Student: The target is muconolactone Delta-isomerase, with this sequence: MEFLVRTENLLPPDTPDETREQLRTGERERARQLREAGILKRLWRVPGRNATVGLYEADDPAALHDALASLPMWKWMDVSVETLATHPQEK

The starting minibinder has this sequence: MRVPGFEAAVAAEYGPNKVRFYVRILENIFMRYANAPVESEEDVERLLRRARRDLRRVFPPEGFREFIEEVLRRIRRELLEKLRRQQ

Predicted starting complex, target first:
């Protein structure tokens, strides 16, 4: 199943630089693992916002939840999701 | 899909910034199982077991048991109605 996920990162702006870098490093590593597993298909940044749009492929909604909840910054994310199906005109 | 009290429970467990996400996850789990093909009552019971597993994977039962059972009742109703139409 494909999911379009919008995230907005609400990490407090006064987070110490060292903590922010540790979180960013862990986030990049986990995203790399999700990409290698075929779960994270593509990411876009939203210009002018601390926000990301991602295309995910997971077997079911519970698997999507596990993938997203495994991200180090999950607790600070405001998140929405849409489930996508193949449009008839795509075949 | 609306389940009374669910959004408040999500906000308490996961925070208010997660409510939209978990509402959509609940809807997606419901649609996945309520729309599944069925040919027998064994199919219905198998799908309900899978739906319960998925719901418990996402929602801790301590705060969500009533919501899980309500969603399962709705899935069961949809699946049995579909099966009945295949007389």
């Amino acid at each position: 199943m494909e999911f379009l996920v919008r995230t907005e990162n609400l990490l407090p702006p006064d987070t110490p630089d060292e903590t922010r870098e540790q979180l960013r490093t862990g986030e990049r590593e986990r995203a790399r693992q999700l990409r290698e597993a075929g779960i994270l298909k593509r990411l876009w940044r939203v210009p002018g916002r601390n926000a990301t749009v991602g295309l995910y492929e997971a077997d079911d909604p519970a698997a999507l939840h596990d993938a997203l909840a495994s991200l180090p910054m999950w607790k600070w994310m405001d998140v929405s999701v849409e489930t996508l199906a193949t449009h008839p005109q795509e075949k | 899909m609306r389940v009374p009290g669910f959004e408040a429970a999500v906000a308490a467990e996961y925070g208010p910034n997660k409510v939209r996400f978990y509402v959509r996850i609940l809807e997606n789990i419901f649609m996945r199982y309520a729309n599944a093909p069925v040919e027998s009552e064994e199919d219905v019971e198998r799908l309900l077991r899978r739906a319960r597993r998925d719901l418990r994977r996402v929602f801790p039962p301590e705060g969500f048991r009533e919501f899980i059972e309500e969603v399962l009742r709705r899935i069961r109703r949809e699946l049995l109605e579909k099966l009945r139409r295949q007389q």

Tutor: All the structures and binding outcomes here are computed predictions, not measurements.

Student: Does N17D make the binder less effective at binding the target?

Tutor: No, it is predicted to be about equally effective, so the starting design remains the running best. N17, in the binder's second helix, hydrogen-bonds to the backbone of target M77. Aspartate gives up that bond and brings a negative charge close to target D78, but it keeps the backbone-to-backbone bond with target V79 and adds contact with target L10. These changes may roughly cancel.

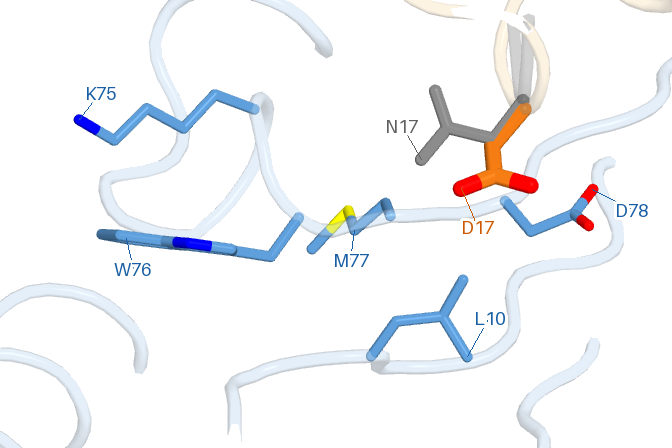
N17D, with the old side chain in gray, the new one in orange, and target L10, K75, W76, M77 and D78 in blue. Throughout, dashed lines are the polar contacts of just the one model drawn; the text follows the consensus of the predictions, so the two can differ.

Student: Would the R57A variant bind more weakly than the running best, or more strongly?

Tutor: More weakly, according to the prediction. From the binder's third helix, R57 rests against target A62 and forms a salt bridge with target D66. Alanine has no charge and only grazes A62, so the lost pairing and reach probably explain the drop. R57 stays.

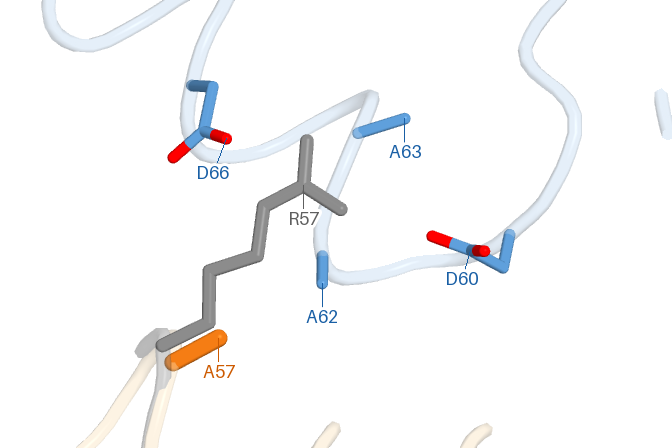
R57A beside target D60, A62, A63 and D66.

Student: Does K18F reduce binding to the target?

Tutor: Yes, it reduces predicted binding sharply. K18, in the binder's second helix, hydrogen-bonds to the backbone of target W74 and M77 and lies against W74 and V79. A lysine's amino group suits backbone carbonyl oxygens, whereas a phenyl ring cannot donate such bonds. That is a likely cause, though the variant has no reliable modelled placement to inspect.

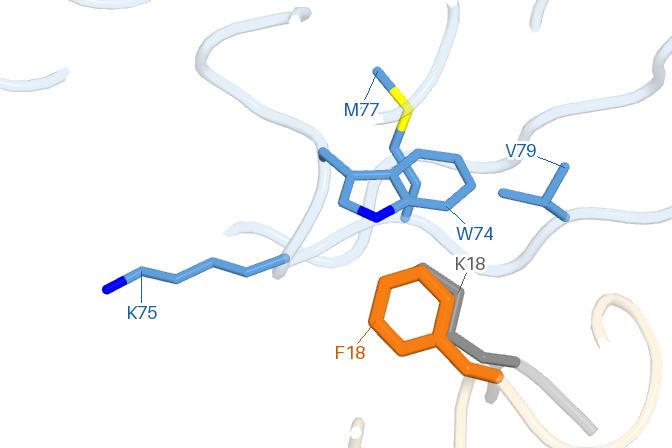
K18F with target W74, K75, M77 and V79.

Student: Is R20D a gain, a loss or neutral for binding?

Tutor: Neutral in the prediction, and it is not carried forward. Binder R20, in the second helix, forms a salt bridge with target D78. Aspartate loses it and only brushes target V79, while the backbone bond between binder F21 and V79 also disappears. Neither interaction seems essential here.

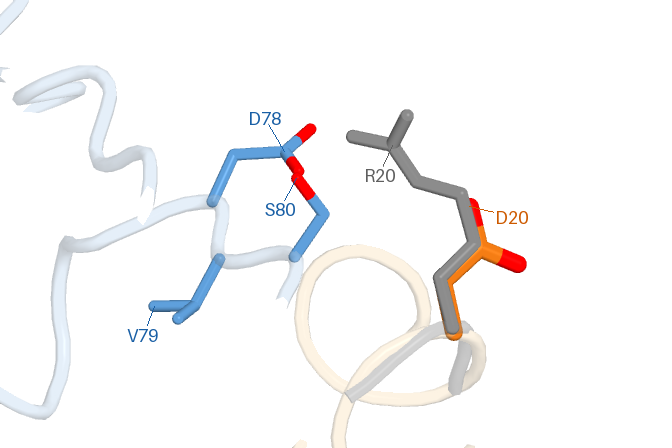
R20D near target D78, V79 and S80.

Student: Would K18E hurt how this binder sticks to the target?

Tutor: Yes, it is predicted to hurt badly, and the binder can no longer be placed with confidence. Where lysine donates hydrogen bonds to the backbone of target W74 and M77, glutamate would present a negative charge to oxygens that are already partly negative. A long, charged side chain is evidently not enough.

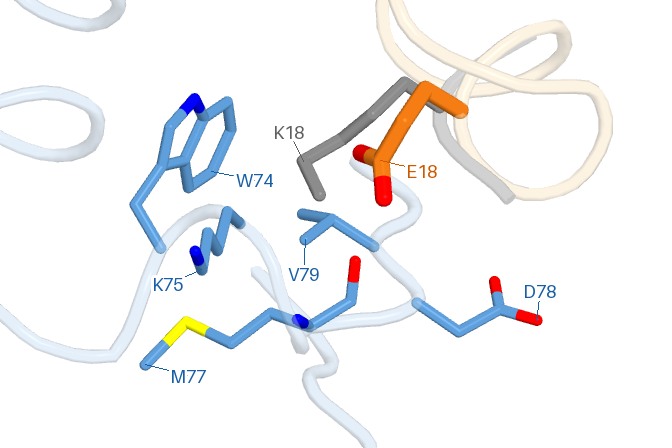
K18E laid onto the earlier design's pose, with target W74, K75, M77, D78 and V79.

Student: Does K18Y leave binding unchanged?

Tutor: No, predicted binding goes far down, with no trustworthy arrangement of the complex. Tyrosine can donate a hydrogen bond, but its hydroxyl is neutral and sits on a bulky, rigid ring. It probably cannot reproduce the way lysine reaches the backbone of target W74 and M77.

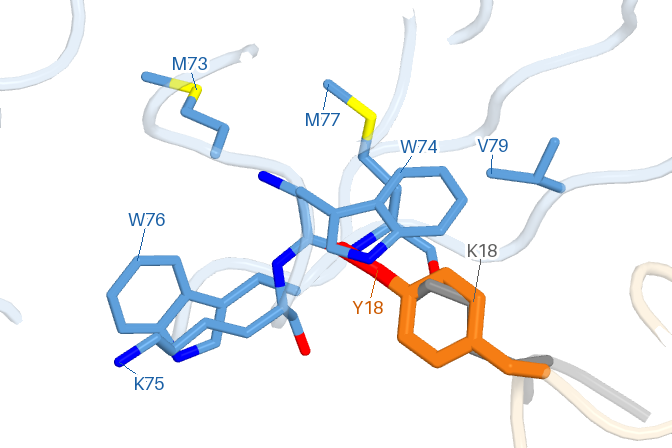
K18Y among target M73, W74, K75, W76, M77 and V79.

Student: Does K18V render the binder less effective?

Tutor: Yes, it is predicted to be far less effective, again without a dependable pose. Valine is hydrophobic, like the stem of lysine, but it is short and offers no side-chain donor to the target's backbone. Aromatic, acidic and small hydrophobic replacements all fare poorly, which suggests that the flexible reach and positive tip of binder K18 matter. The starting design is still the running best.

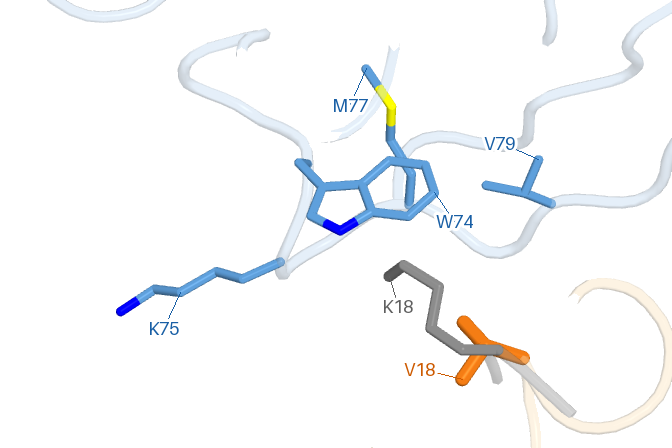
K18V superimposed on the earlier design's pose, with target W74, K75, M77 and V79.

Student: Would F21Y bind more weakly or more strongly than the running best?

Tutor: Much more strongly, by prediction, and it becomes the running best. Binder F21, in the second helix, nestles among target H65, L68, W74, V79 and V81. Tyrosine keeps the hydrophobic contacts and hydrogen-bonds to H65, which suits a greasy pocket with a polar residue at its edge.

The neighbors adjust too. Binder K18 gains a bond to the backbone of target K75, and binder R24 to that of target V81. Meanwhile, target V79 loses its backbone bonds with binder positions 17 and 21 and its contact with K18, and binder Y22 stops hydrogen-bonding to H65. The benefit may come from both the new hydroxyl and this resettling.

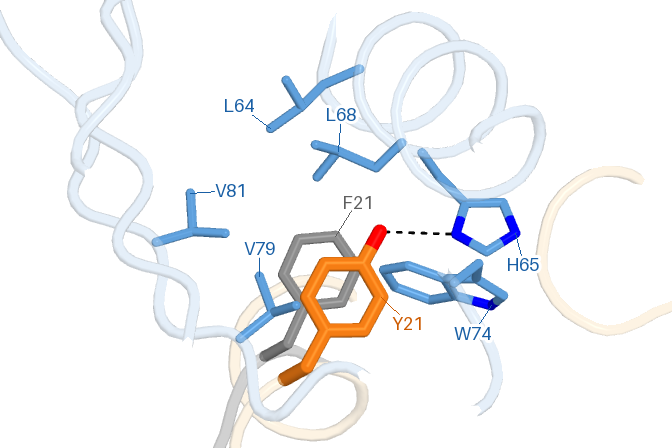
F21Y among target L64, H65, L68, W74, V79 and V81.

Student: With Y21 in place, does I29A reduce binding?

Tutor: Yes, the predicted reduction is large. I29, farther along the binder's second helix, presses against the ring of target P61, which alanine scarcely reaches. Binder R32 picks up a hydrogen bond to the backbone of target D59, but that apparently cannot replace the lost hydrophobic contact.

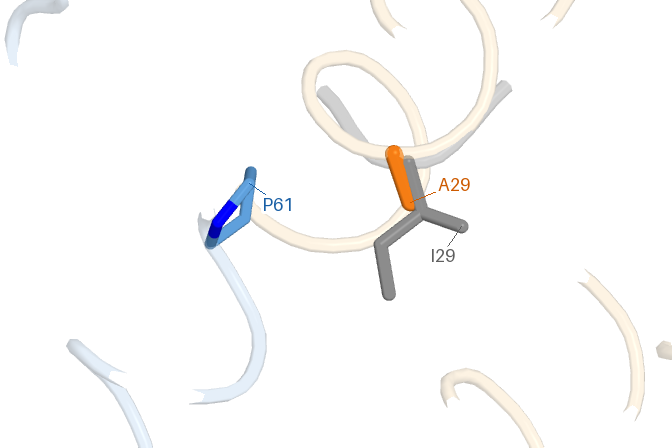
I29A next to target P61.

Student: How would you label I29L: gain, loss or neutral?

Tutor: Neutral, as modelled, so I29 stays. Leucine covers target P61 much as isoleucine does. Taken with the alanine trial, this suggests that the position needs enough hydrophobic bulk, while the exact branching matters less.

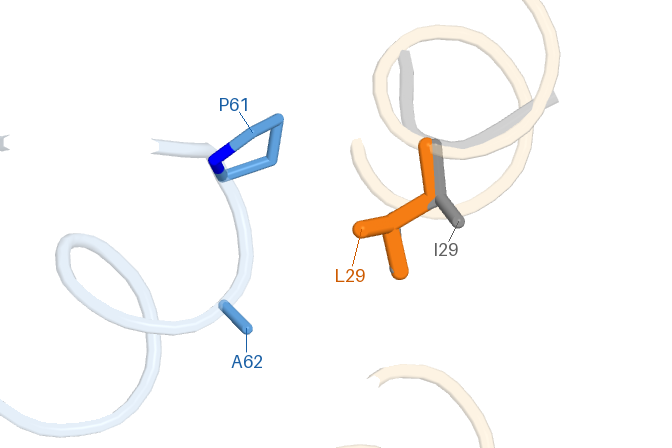
I29L next to target P61 and A62.

Student: Would R57I/V58Q hurt the binder's hold on the target?

Tutor: Yes, it is predicted to hurt greatly, leaving no credible bound arrangement. In the running best, these third-helix residues both touch target A62, with R57 pairing with target D66 and V58 meeting target H65. Isoleucine removes the charge, and glutamine puts a polar group where a hydrophobic one sits. Either could contribute, and this trial cannot separate them.

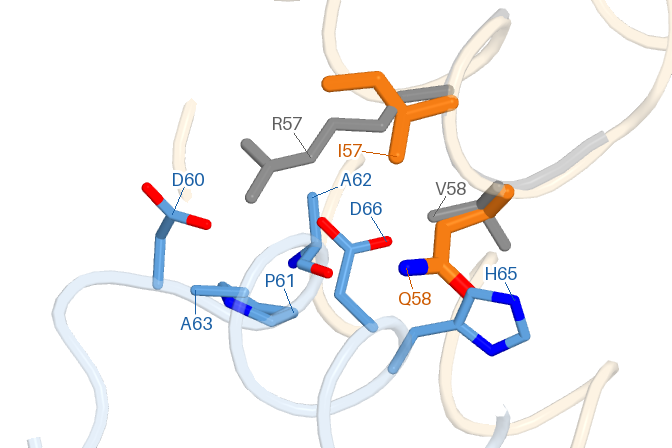
R57I/V58Q laid onto the earlier design's pose, with target D60, P61, A62, A63, H65 and D66.

Student: Is binding unchanged by K18T/Y22S?

Tutor: No, computed binding falls steeply, and the binder's placement becomes uncertain. Threonine is probably too short to make K18's bonds to the backbone of target W74, K75 and M77. Serine lacks the ring that Y22, a turn along the same helix, lays against target H65 and W74. The result fits the other substitutions at position 18, but it cannot be assigned to that position alone.

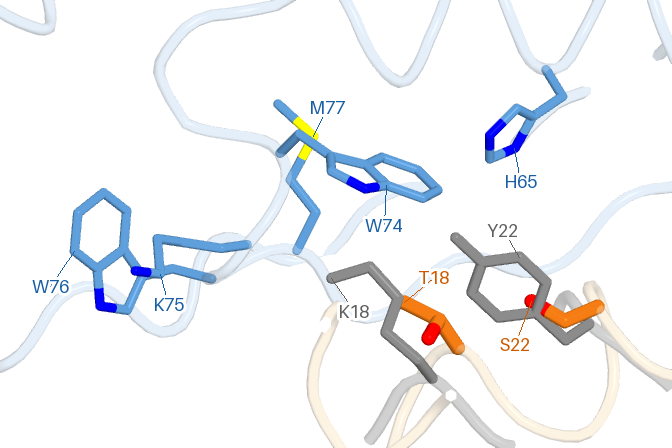
K18T/Y22S with target H65, W74, K75, W76 and M77.

Student: Does D54W make the binder less effective?

Tutor: Yes, far less effective in the prediction. Binder D54, in the third helix, touches target A62 and sits near the like charge of target D60. Tryptophan removes that repulsion, hydrogen-bonds to D60 and lies against target D60, A62 and A63, although binder R57 loses contact with A62. These mostly attractive changes do not explain the drop. D54 stays.

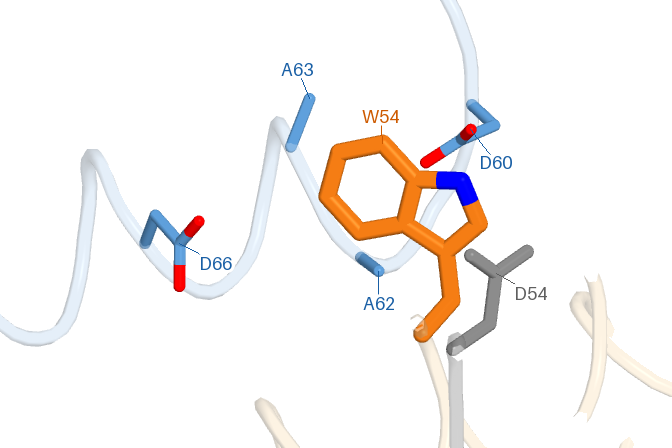
D54W beside target D60, A62, A63 and D66.

Student: Would R24P/V58M come out weaker or stronger than the running best?

Tutor: Much weaker is the prediction. Binder R24 hydrogen-bonds to the backbone of target V81 and forms a salt bridge with target E82, whereas proline only leans on V81. Methionine at 58 keeps valine's contacts and adds target P61. Some neighboring contacts are gained, but binder K18 loses its bond to target K75, and binder Y22 and R32 lose contact with target W74 and D60, respectively. Proline lacks a backbone NH and may distort the second helix, though neither substitution is tested alone.

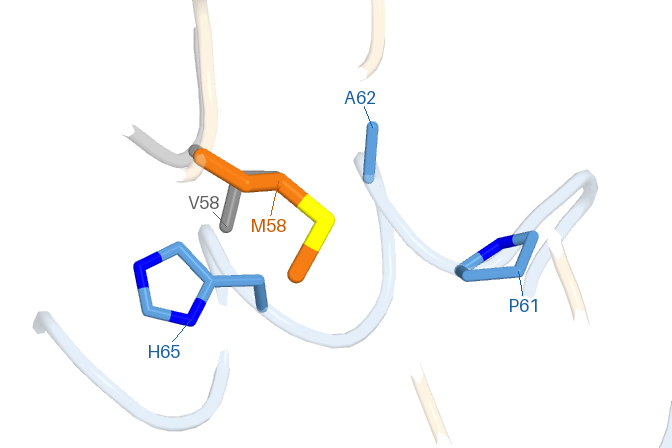
V58M with target P61, A62 and H65.

Student: Does Y22M reduce binding?

Tutor: Yes, it lowers predicted binding. Binder Y22 lies against both target H65 and W74, while methionine keeps only H65. Binder K18 also loses its bond to the backbone of target K75. The broad, rigid ring may support this part of the interface better than a flexible chain, and Y22 is retained.

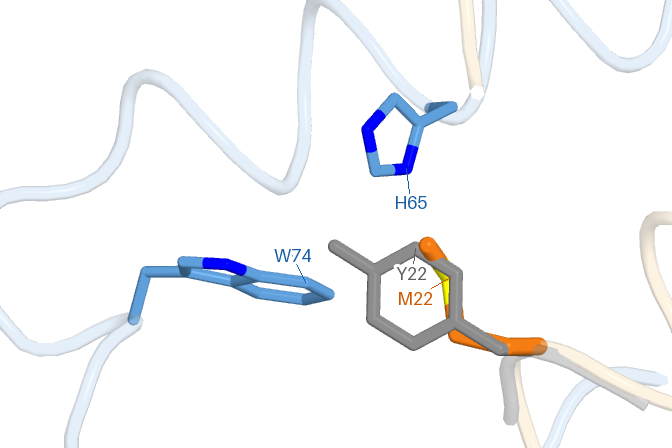
Y22M beside target H65 and W74.

Student: Gain, loss or neutral for R20K?

Tutor: Predicted neutral, so R20 stays. Lysine keeps the positive charge but loses the salt bridge, making only glancing contact with target D78, V79 and S80. As with R20D, the pairing with D78 appears dispensable.

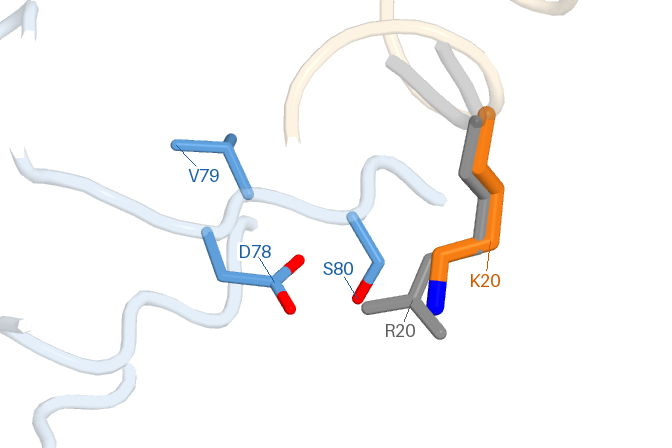
R20K near target D78, V79 and S80.

Student: Would R32Y hurt how the binder sticks?

Tutor: No, it is actually predicted to help, and it joins Y21 in the running best. R32, in the binder's second helix, rests on target D60. Tyrosine keeps that contact and extends to target M1 and P61, whose nonpolar surfaces plausibly suit an aromatic ring. Binder I25 also gains contact with P61, and binder R57 shifts its packing from target A62 to D66.

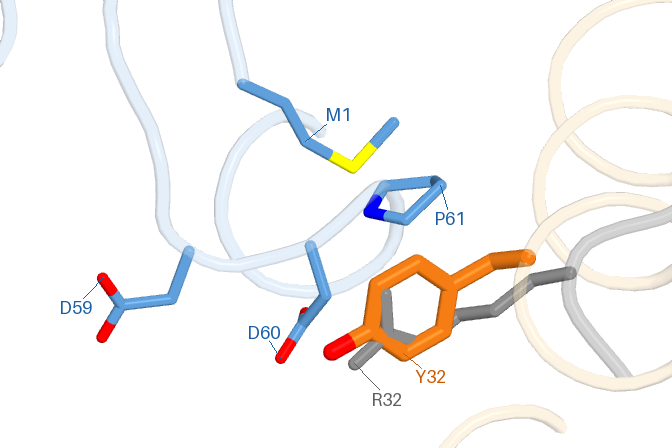
R32Y with target M1, D59, D60 and P61.

Student: Does R24Q/N28A leave binding as it is?

Tutor: No, predicted binding goes up, and both second-helix substitutions enter the running best. Glutamine at 24 keeps the contact and backbone hydrogen bond with target V81 and adds target S80, while giving up the salt bridge to target E82. Alanine at 28 still touches target P61 but loses asparagine's hydrogen bond to target T83. The contacts alone do not explain the gain. Alanine's preference for helices may help, but neither substitution can be credited separately.

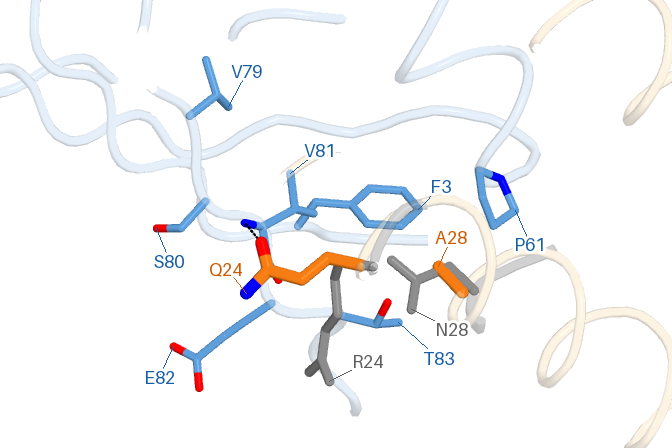
R24Q/N28A with target F3, P61, V79, S80, V81, E82 and T83.

Student: Does V58L render the binder less effective?

Tutor: No, it is expected to be about equally effective, so V58 stays. Leucine meets target A62 and H65 as valine does, although neighboring binder R57 loses some packing against target D66. The site seems to accept a slightly larger hydrophobic side chain without rewarding it.

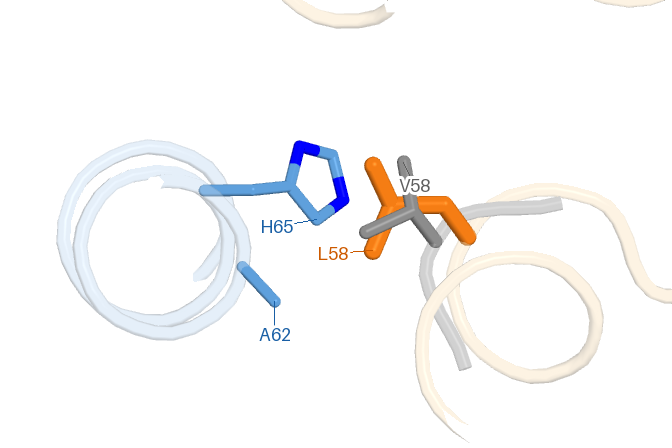
V58L beside target A62 and H65.

Student: Which design is best overall?

Tutor: The one carrying F21Y/R24Q/N28A/R32Y. It is predicted to bind far better than the start, and its interface is modelled with confidence.

Its sequence is: MRVPGFEAAVAAEYGPNKVRYYVQILEAIFMYYANAPVESEEDVERLLRRARRDLRRVFPPEGFREFIEEVLRRIRRELLEKLRRQQ

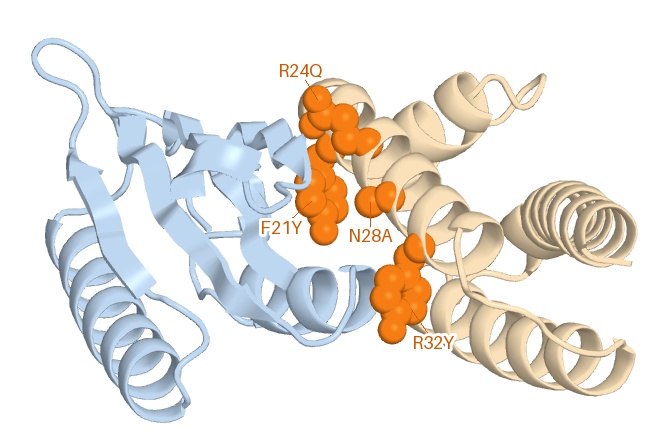
The whole final complex, with the target in pale blue, the binder in pale orange and the side chains that differ from the start as orange spheres.

Student: What does this target want from a binder?

Tutor: The predictions favor a second helix that pairs well-placed hydrogen bonds with hydrophobic cover. At binder position 18, they favor lysine, which reaches the backbone of target W74, K75 and M77. At 21, they favor tyrosine, which sits among target L68, W74, V79 and V81 while bonding to H65. Tyrosine also does better than methionine next door at 22.

Around target P61, they favor isoleucine or leucine at binder position 29 and tyrosine at 32, with I25 alongside. Binder Q24 and A28 are favored as a pair, with the glutamine bonding to the backbone of target V81. On the third helix, the preference is for arginine at 57, opposite target D66, and valine or leucine at 58, against target A62 and H65. Binder positions 17 and 20 tolerate the substitutions tried.

The predictions argue against replacing binder K18, shrinking I29 or R57 to alanine, or putting tryptophan at 54, however promising its extra contacts look. They also disfavor the combinations that put proline at 24 or glutamine at 58. Overall, they favor a binder that bonds to the target's exposed backbone, fills the pocket beside target H65 and keeps target P61 covered.